Biochemist: A cysteine on a strand of Alba, a DNA/RNA-binding protein, sits at the heart of this site, with a helix nearby. The binder is a nanobody, numbered sequentially along its chain.

Target: MSERRVIFVGKKPLHAYVRAVVKAMEDGDRELQLVARGATISRAVDVAEVCRRRNGHIAQGLPETVNIQHLTCESEEVDGENGARTVSVIRIDLEGVGDVPTAQED

Starting nanobody: QVQLQESGGGLVQAGGSLRLSCAASGSILDFPLMGWYRQAPGKQRELVAVIVREIILYADSVKGRFTISRDNAKNTVYLQMDSLRPEDTAVYYCNAIPKSNLKLLYWGQGTQVTVSS

Predicted structure:
Amino acid sequence: MSERRVIFVGKKPLHAYVRAVVKAMEDGDRELQLVARGATISRAVDVAEVCRRRNGHIAQGLPETVNIQHLTCESEEVDGENGARTVSVIRIDLEGVGDVPTAQED
Amino acid sequence: QVQLQESGGGLVQAGGSLRLSCAASGSILDFPLMGWYRQAPGKQRELVAVIVREIILYADSVKGRFTISRDNAKNTVYLQMDSLRPEDTAVYYCNAIPKSNLKLLYWGQGTQVTVSS
């Protein structure tokens, strides 16, 4: 069993997170988890879809196949200004399978 | 505000089938995420199946036996459970995130499914 690298999806543009996934998988982290809270949950789903479909130039740097192996959306407690509070959290497990391109043409 | 109500649970023999429904009421909303979870006594709640936009995923333990689907006109998600096993015994919960407020995850009250050997 491999420990999953975690990528937190926040307010940056979508492409920044897709690039982070590409870099992680190029570095050998073939199993990773996207984590997002609240309003950025939709962006995490978009990142996973771009990676799974290999949409666009940046995603072409991914392994041949990217699978979504697991996805949960749960209520979790986090620390806030007034103590612990409950937020929505999505966790999306990605797996890269197959060869990674050794060079990516523009 | 969204309210979710599960139905269709009950007692069934191993190898049997049940169909769970989760109806959303209140505002009619687009739901980018809807899913089914289950919790057996003394265990943590675990994913059963989820629909996120066009993505459908199942837990490995139910793949091939359970089918999630939805009817957007009725704001309802279904879980067809076939080839039931005693290990499927649990309280089943639906949840959903409405497009109008992506910060809020709504949960149903749960419905008991009991599979006897």

What surrounds that cysteine?

Structural biologist: All the structures and outcomes here are computed predictions, not measurements. The cysteine is Alba's C73, whose backbone hydrogen-bonds to the nanobody's Y37 and N95. The nanobody's CDR2 spans Alba's L71 and the helix carrying V45 and D46, while CDR3 reaches Alba's G38, I41 and S88.

Biochemist: Is K103D, in CDR3, predicted to harm binding?

Structural biologist: No, it is likely neutral. The lysine rests against Alba's G38 and makes a backbone hydrogen bond to S88. Aspartate loses the packing but keeps the bond, which needs no particular side chain. The starting design remains the current lead.

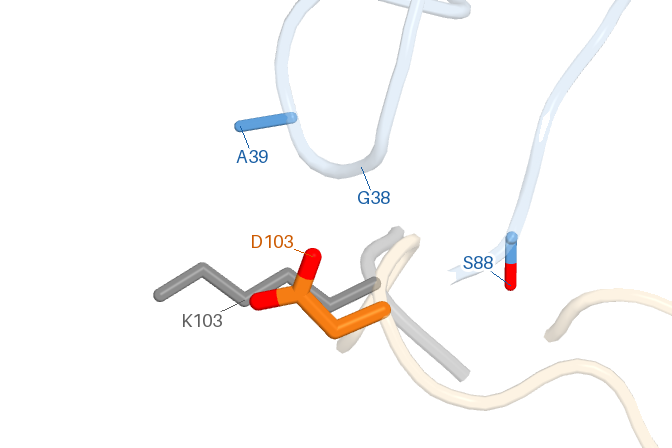
K103D near Alba's G38, A39 and S88, with the old side chain gray, the new one orange and target residues blue. Each close-up shows one of several predicted models, with close polar atoms joined by dashes; the text counts only contacts that most of the models share.

Biochemist: Does L102A, next door, weaken the modelled hold?

Structural biologist: Yes, the predicted hold is far weaker, and the mutant has no reliable placement. The leucine only grazes Alba's G38, A39, I41 and S42, so its contacts don't explain so large a loss.

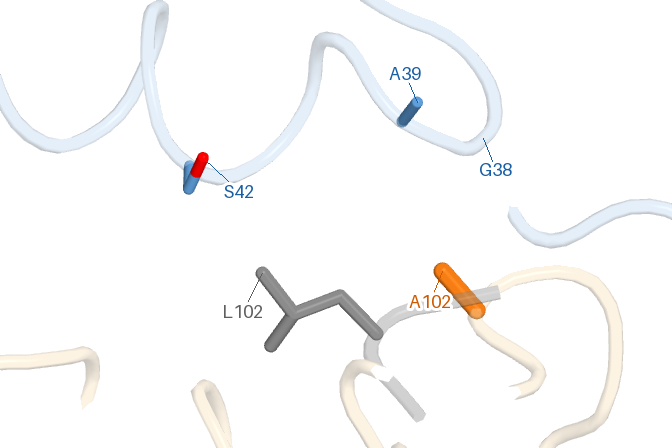
L102A beside Alba's G38, A39 and S42.

Biochemist: What is the net effect of K103R/L105I?

Structural biologist: A large predicted loss, with no trustworthy pose. In the current lead, CDR3's L105 lies against Alba's C73 and E74, and its backbone bonds to S88. Isoleucine branches closer to the backbone and may fit poorly there, but neither swap can be blamed alone.

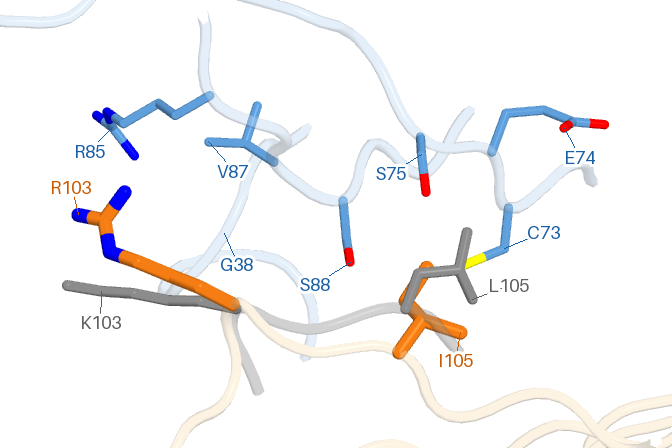
K103R/L105I with Alba's G38, C73, E74 and S88.

Biochemist: Is V50I/L57F, in CDR2, a help, a hindrance or neither?

Structural biologist: A predicted help, and this mutant becomes the current lead. I50 keeps valine's contact with Alba's L71, while F57 adds Q69 to the H70 and L71 that leucine covered. The nanobody's Y37 also gains Alba's E74, though its I97 eases off C73. Larger nonpolar side chains plausibly cover the strand better, but the credit belongs to the pair.

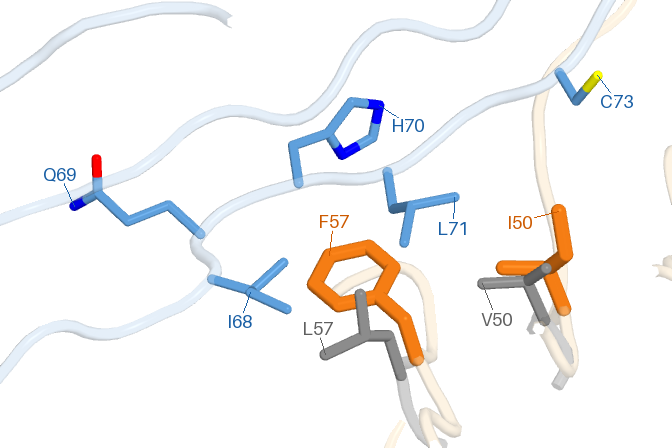
V50I/L57F against Alba's Q69, H70 and L71.

Biochemist: Would I97T, in CDR3, be expected to raise or lower binding?

Structural biologist: Lower it sharply, the prediction suggests. Isoleucine lightly touches Alba's I41, C73 and S88, whereas threonine just brushes C73. A smaller, more polar group probably suits this greasy spot poorly.

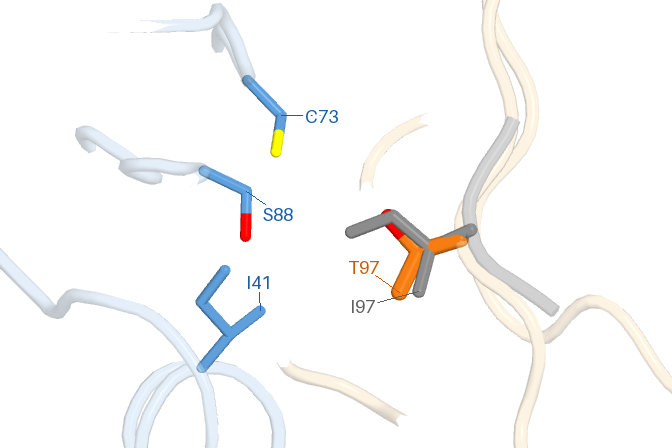
I97T near Alba's I41, C73 and S88.

Biochemist: Is I50Y likely to be harmful?

Structural biologist: Yes, likely very harmful, with no convincing arrangement of the complex. Isoleucine nestles against Alba's L71, and a tyrosine ring is probably too bulky for that space.

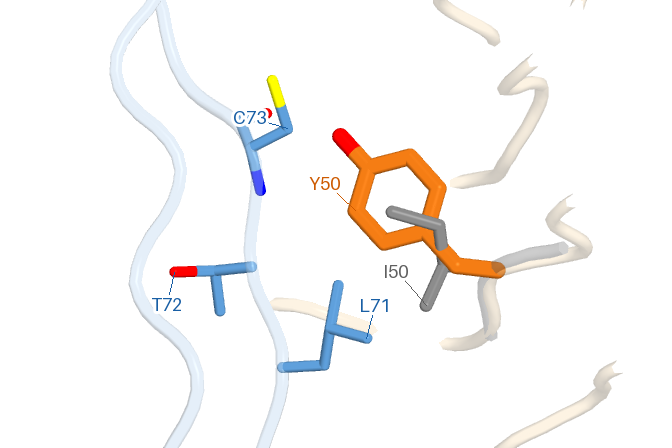
I50Y laid onto the earlier design's pose, beside Alba's L71, T72 and C73.

Biochemist: Is I97R expected to loosen the grip?

Structural biologist: Yes, the modelled grip is much looser, and the placement becomes uncertain. Arginine would bring a long, charged side chain to where isoleucine skims Alba's I41 and C73, which offer no countercharge.

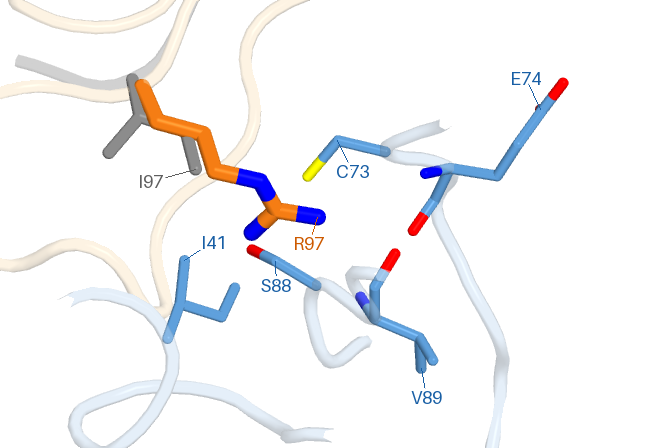
I97R laid onto the earlier design's pose, near Alba's I41, C73 and S88.

Biochemist: What does L105Q do on balance?

Structural biologist: It brings a large computed loss, leaving no dependable pose. Leucine covers Alba's C73 and E74, and a polar amide presumably cannot replace that hydrocarbon surface. This time the loss traces to position 105 alone.

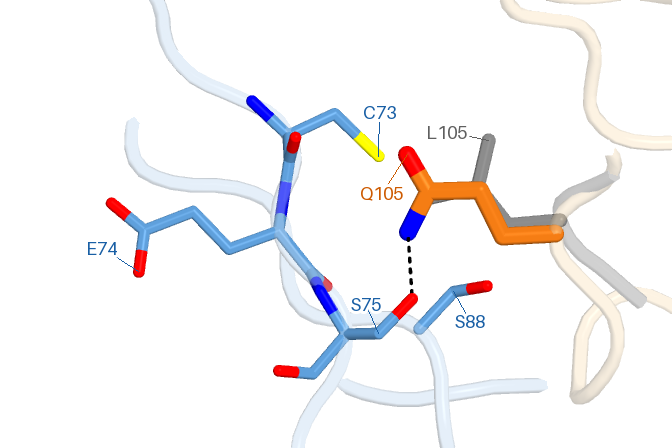
L105Q beside Alba's C73, E74 and S75.

Biochemist: What is your verdict on R53H, in CDR2?

Structural biologist: A major hindrance, by prediction. Arginine lies along Alba's V45, hydrogen-bonds to the S42 backbone and forms a salt bridge with D46. Histidine, shorter and mostly uncharged, hardly reaches V45 or D46, so both length and charge seem to matter.

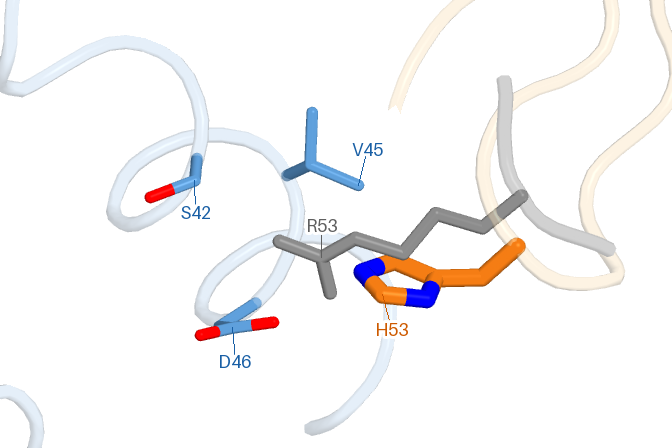
R53H facing Alba's S42, V45 and D46.

Biochemist: Would I55V, in the same loop, move predicted binding up or down?

Structural biologist: Well down, most likely. Isoleucine contacts Alba's E49, I68 and L71, but valine retains only E49, and the nanobody's R53 slips off V45. The missing methyl group apparently helps bridge helix and strand. Easing a like-charge approach between the nanobody's E54 and Alba's E49 does not compensate.

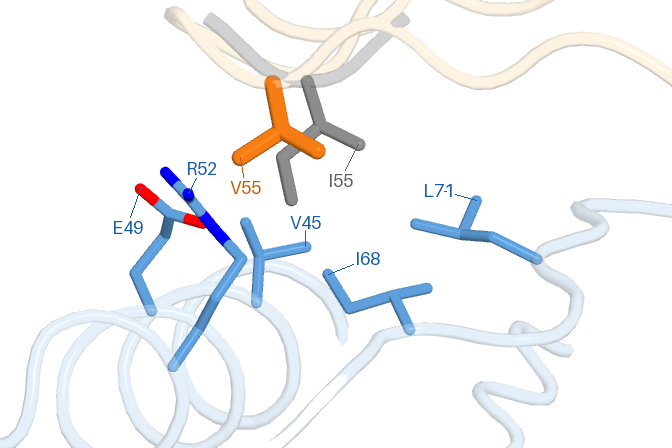
I55V among Alba's V45, E49, I68 and L71.

Biochemist: Is L102N/L105Y likely to do harm?

Structural biologist: Yes, likely severe harm, and no pose is credible. The mutant replaces both the leucine skimming Alba's G38, S42 and S88 and the one covering C73 and E74. Both positions have already proved sensitive, so either swap could be responsible.

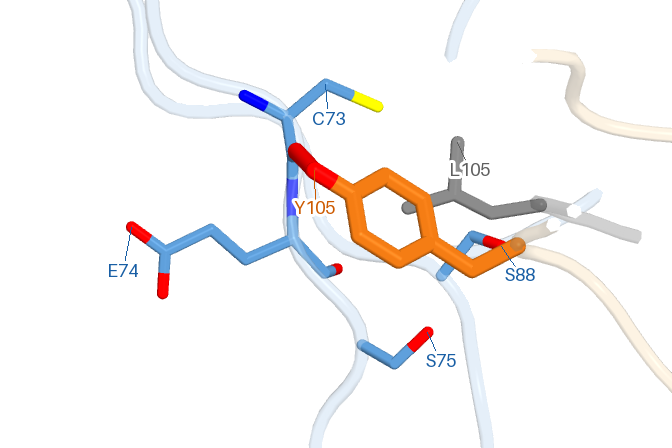
L105Y, from the double mutant, beside Alba's C73, E74 and S75.

Biochemist: Does L104P reduce the computed hold?

Structural biologist: Yes, the expected hold is greatly reduced. Leucine scarcely meets Alba's S88. Proline gains contact with Alba's T86, and the nanobody's N101 settles on G38 and A39, but framework residues Y37 and R45 lose their packing and salt bridge, respectively, with Alba's E74. Proline may reshape CDR3 at the framework's expense.

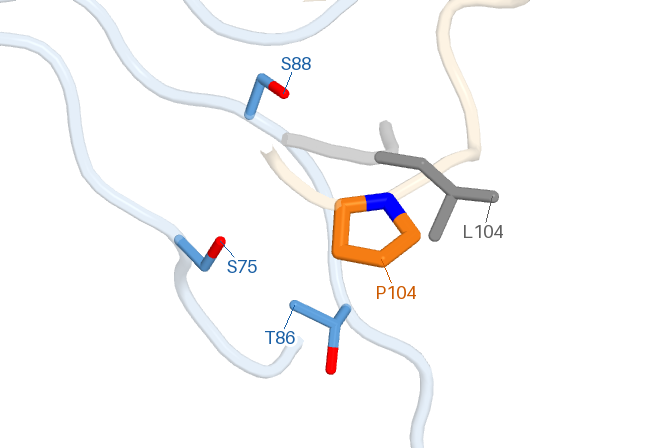
L104P near Alba's S75, T86 and S88, with the old binder laid onto the new pose.

Biochemist: What is the net effect of P32F, in CDR1?

Structural biologist: A predicted gain, making this mutant the current lead. Proline has no consistent contact with Alba, whereas phenylalanine lies against the helix at S42 and V45. That added surface seems to outweigh what slips elsewhere, including the nanobody's R53 bond to the S42 backbone.

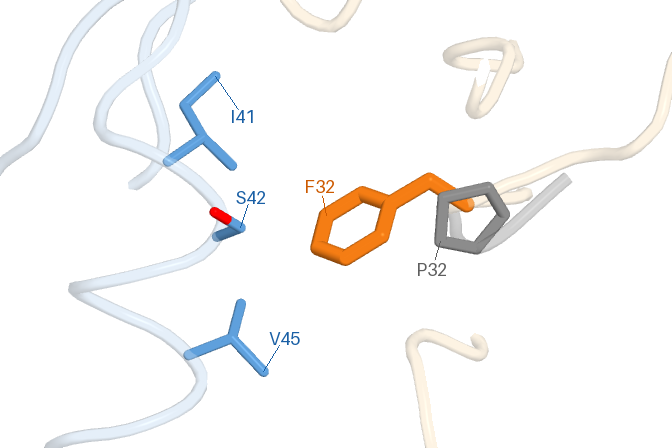
P32F beside Alba's I41, S42 and V45.

Biochemist: On this background, does K103D help or hinder?

Structural biologist: Neither, in the prediction. Lysine's contact with Alba's G38 gives way to a hydrogen bond with the A39 backbone. Charge seems unimportant here, and the current lead keeps K103.

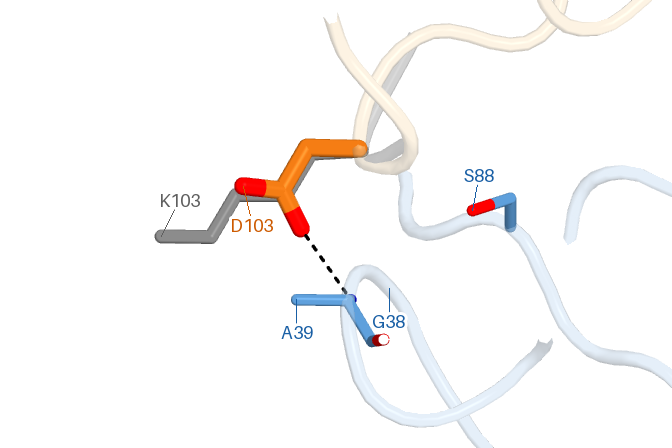
K103D near Alba's G38, A39 and S88.

Biochemist: Is I50P predicted to raise or lower binding?

Structural biologist: It is expected to lower it substantially. Proline still touches Alba's L71, but amid other shifts the nanobody's F57 loses L71 and its Y37 loses E74. Lacking a backbone NH, proline may distort the nanobody strand that supports these neighbours.

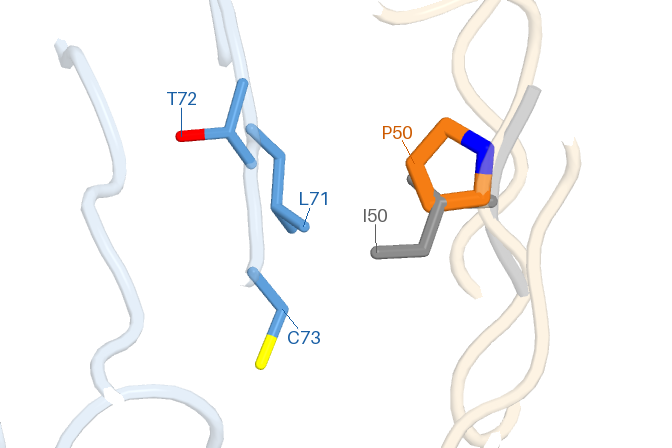
I50P beside Alba's L71, T72 and C73.

Biochemist: Is I97D likely to be damaging?

Structural biologist: Yes, likely very damaging, with no settled pose. Where isoleucine brushes Alba's I41 and C73, a carboxylate would probably shed water without finding a partner.

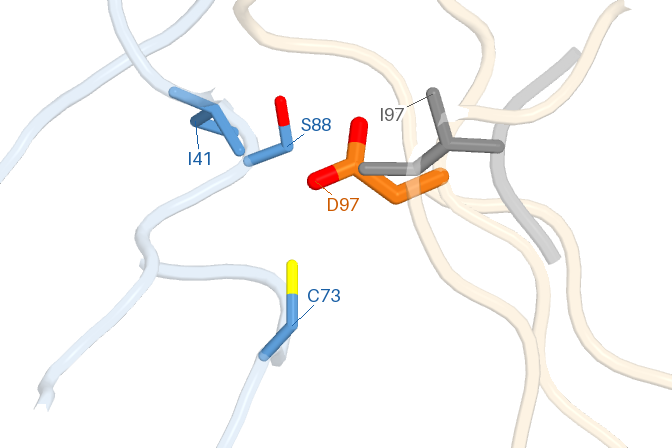
I97D laid onto the earlier design's pose, near Alba's I41, C73 and S88.

Biochemist: Does L102T weaken the predicted grip?

Structural biologist: No, the modelled grip is about the same, so L102 stays. Threonine makes the same glancing contacts with Alba's G38, A39, I41, S42 and S88. Perhaps it supplies bulk that alanine lacks, although the alanine mutant comes from an earlier lead.

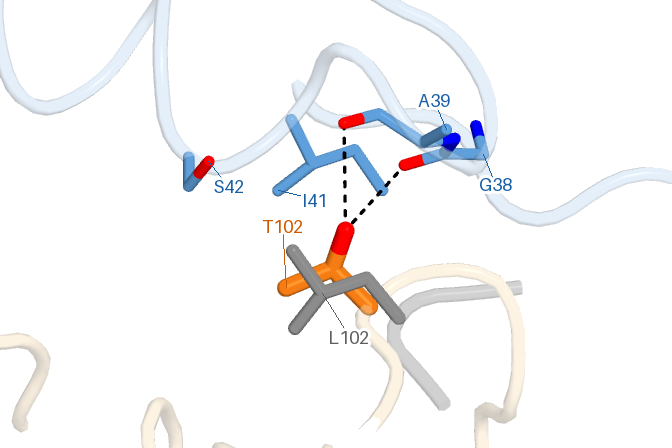
L102T beside Alba's G38, A39, I41 and S42.

Biochemist: What is the net result of I97L?

Structural biologist: A computed gain, and this mutant takes over as the current lead. Leucine packs against Alba's I41, which isoleucine only grazes. The nanobody's F32 also reaches I41 and its L102 settles on A39 and S42, though its L105 leaves S88. Branching farther from the backbone seems to improve the fit while keeping the position nonpolar.

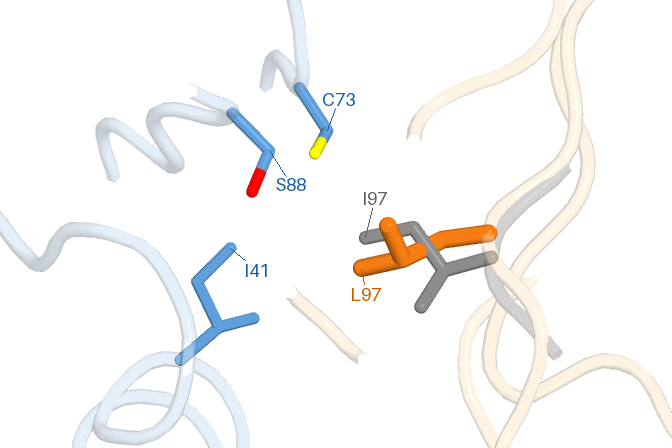
I97L near Alba's I41, C73 and S88.

Biochemist: And R53K: help, hindrance or neither?

Structural biologist: Neither, by prediction, so R53 stays. Lysine preserves both the packing on Alba's V45 and the salt bridge with D46. Unlike histidine, it is long and reliably positive, which appears sufficient.

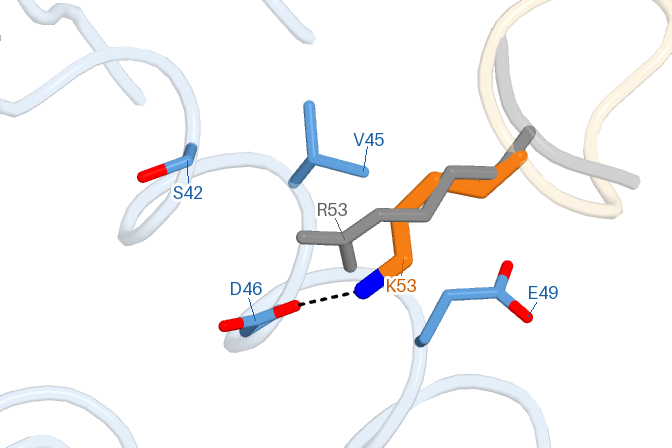
R53K facing Alba's S42, V45, D46 and E49.

Biochemist: Which design comes out best overall?

Structural biologist: The one carrying P32F/V50I/L57F/I97L. Its predicted binding is far better than the starting design's, and its interface is modelled with confidence.

Final nanobody: QVQLQESGGGLVQAGGSLRLSCAASGSILDFFLMGWYRQAPGKQRELVAIIVREIIFYADSVKGRFTISRDNAKNTVYLQMDSLRPEDTAVYYCNALPKSNLKLLYWGQGTQVTVSS

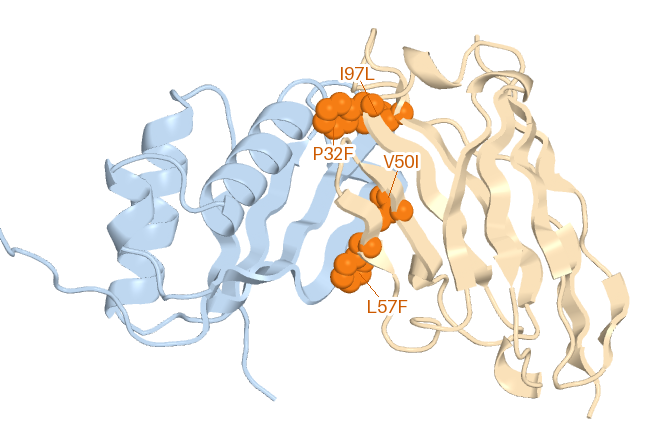
The final complex, with Alba pale blue, the nanobody pale orange and side chains that differ from the start as orange spheres.

Biochemist: What does this target want from a binder?

Structural biologist: The predictions favor well-fitted nonpolar side chains across both helix and strand. On the nanobody, that means phenylalanine at 32 and leucine at 97 around Alba's I41, isoleucine at 55 reaching I68, and leucine at 105 over C73 and E74. Isoleucine at 50 and phenylalanine at 57 are favored as a pair over Alba's L71.

They also favor a long, positive side chain at nanobody position 53, opposite Alba's D46. The best model retains the hydrogen bonds from the nanobody's Y37 and N95 to the C73 backbone, and its R45 salt bridge with E74, though no mutant tests these directly. Nanobody position 103 tolerates charge reversal, and 102 accepts threonine.

What they disfavor in the binder is a polar or charged group at 97, glutamine at 105, histidine at 53, tyrosine at 50, proline at 50 or 104, and trimming 55 to valine or 102 to alanine.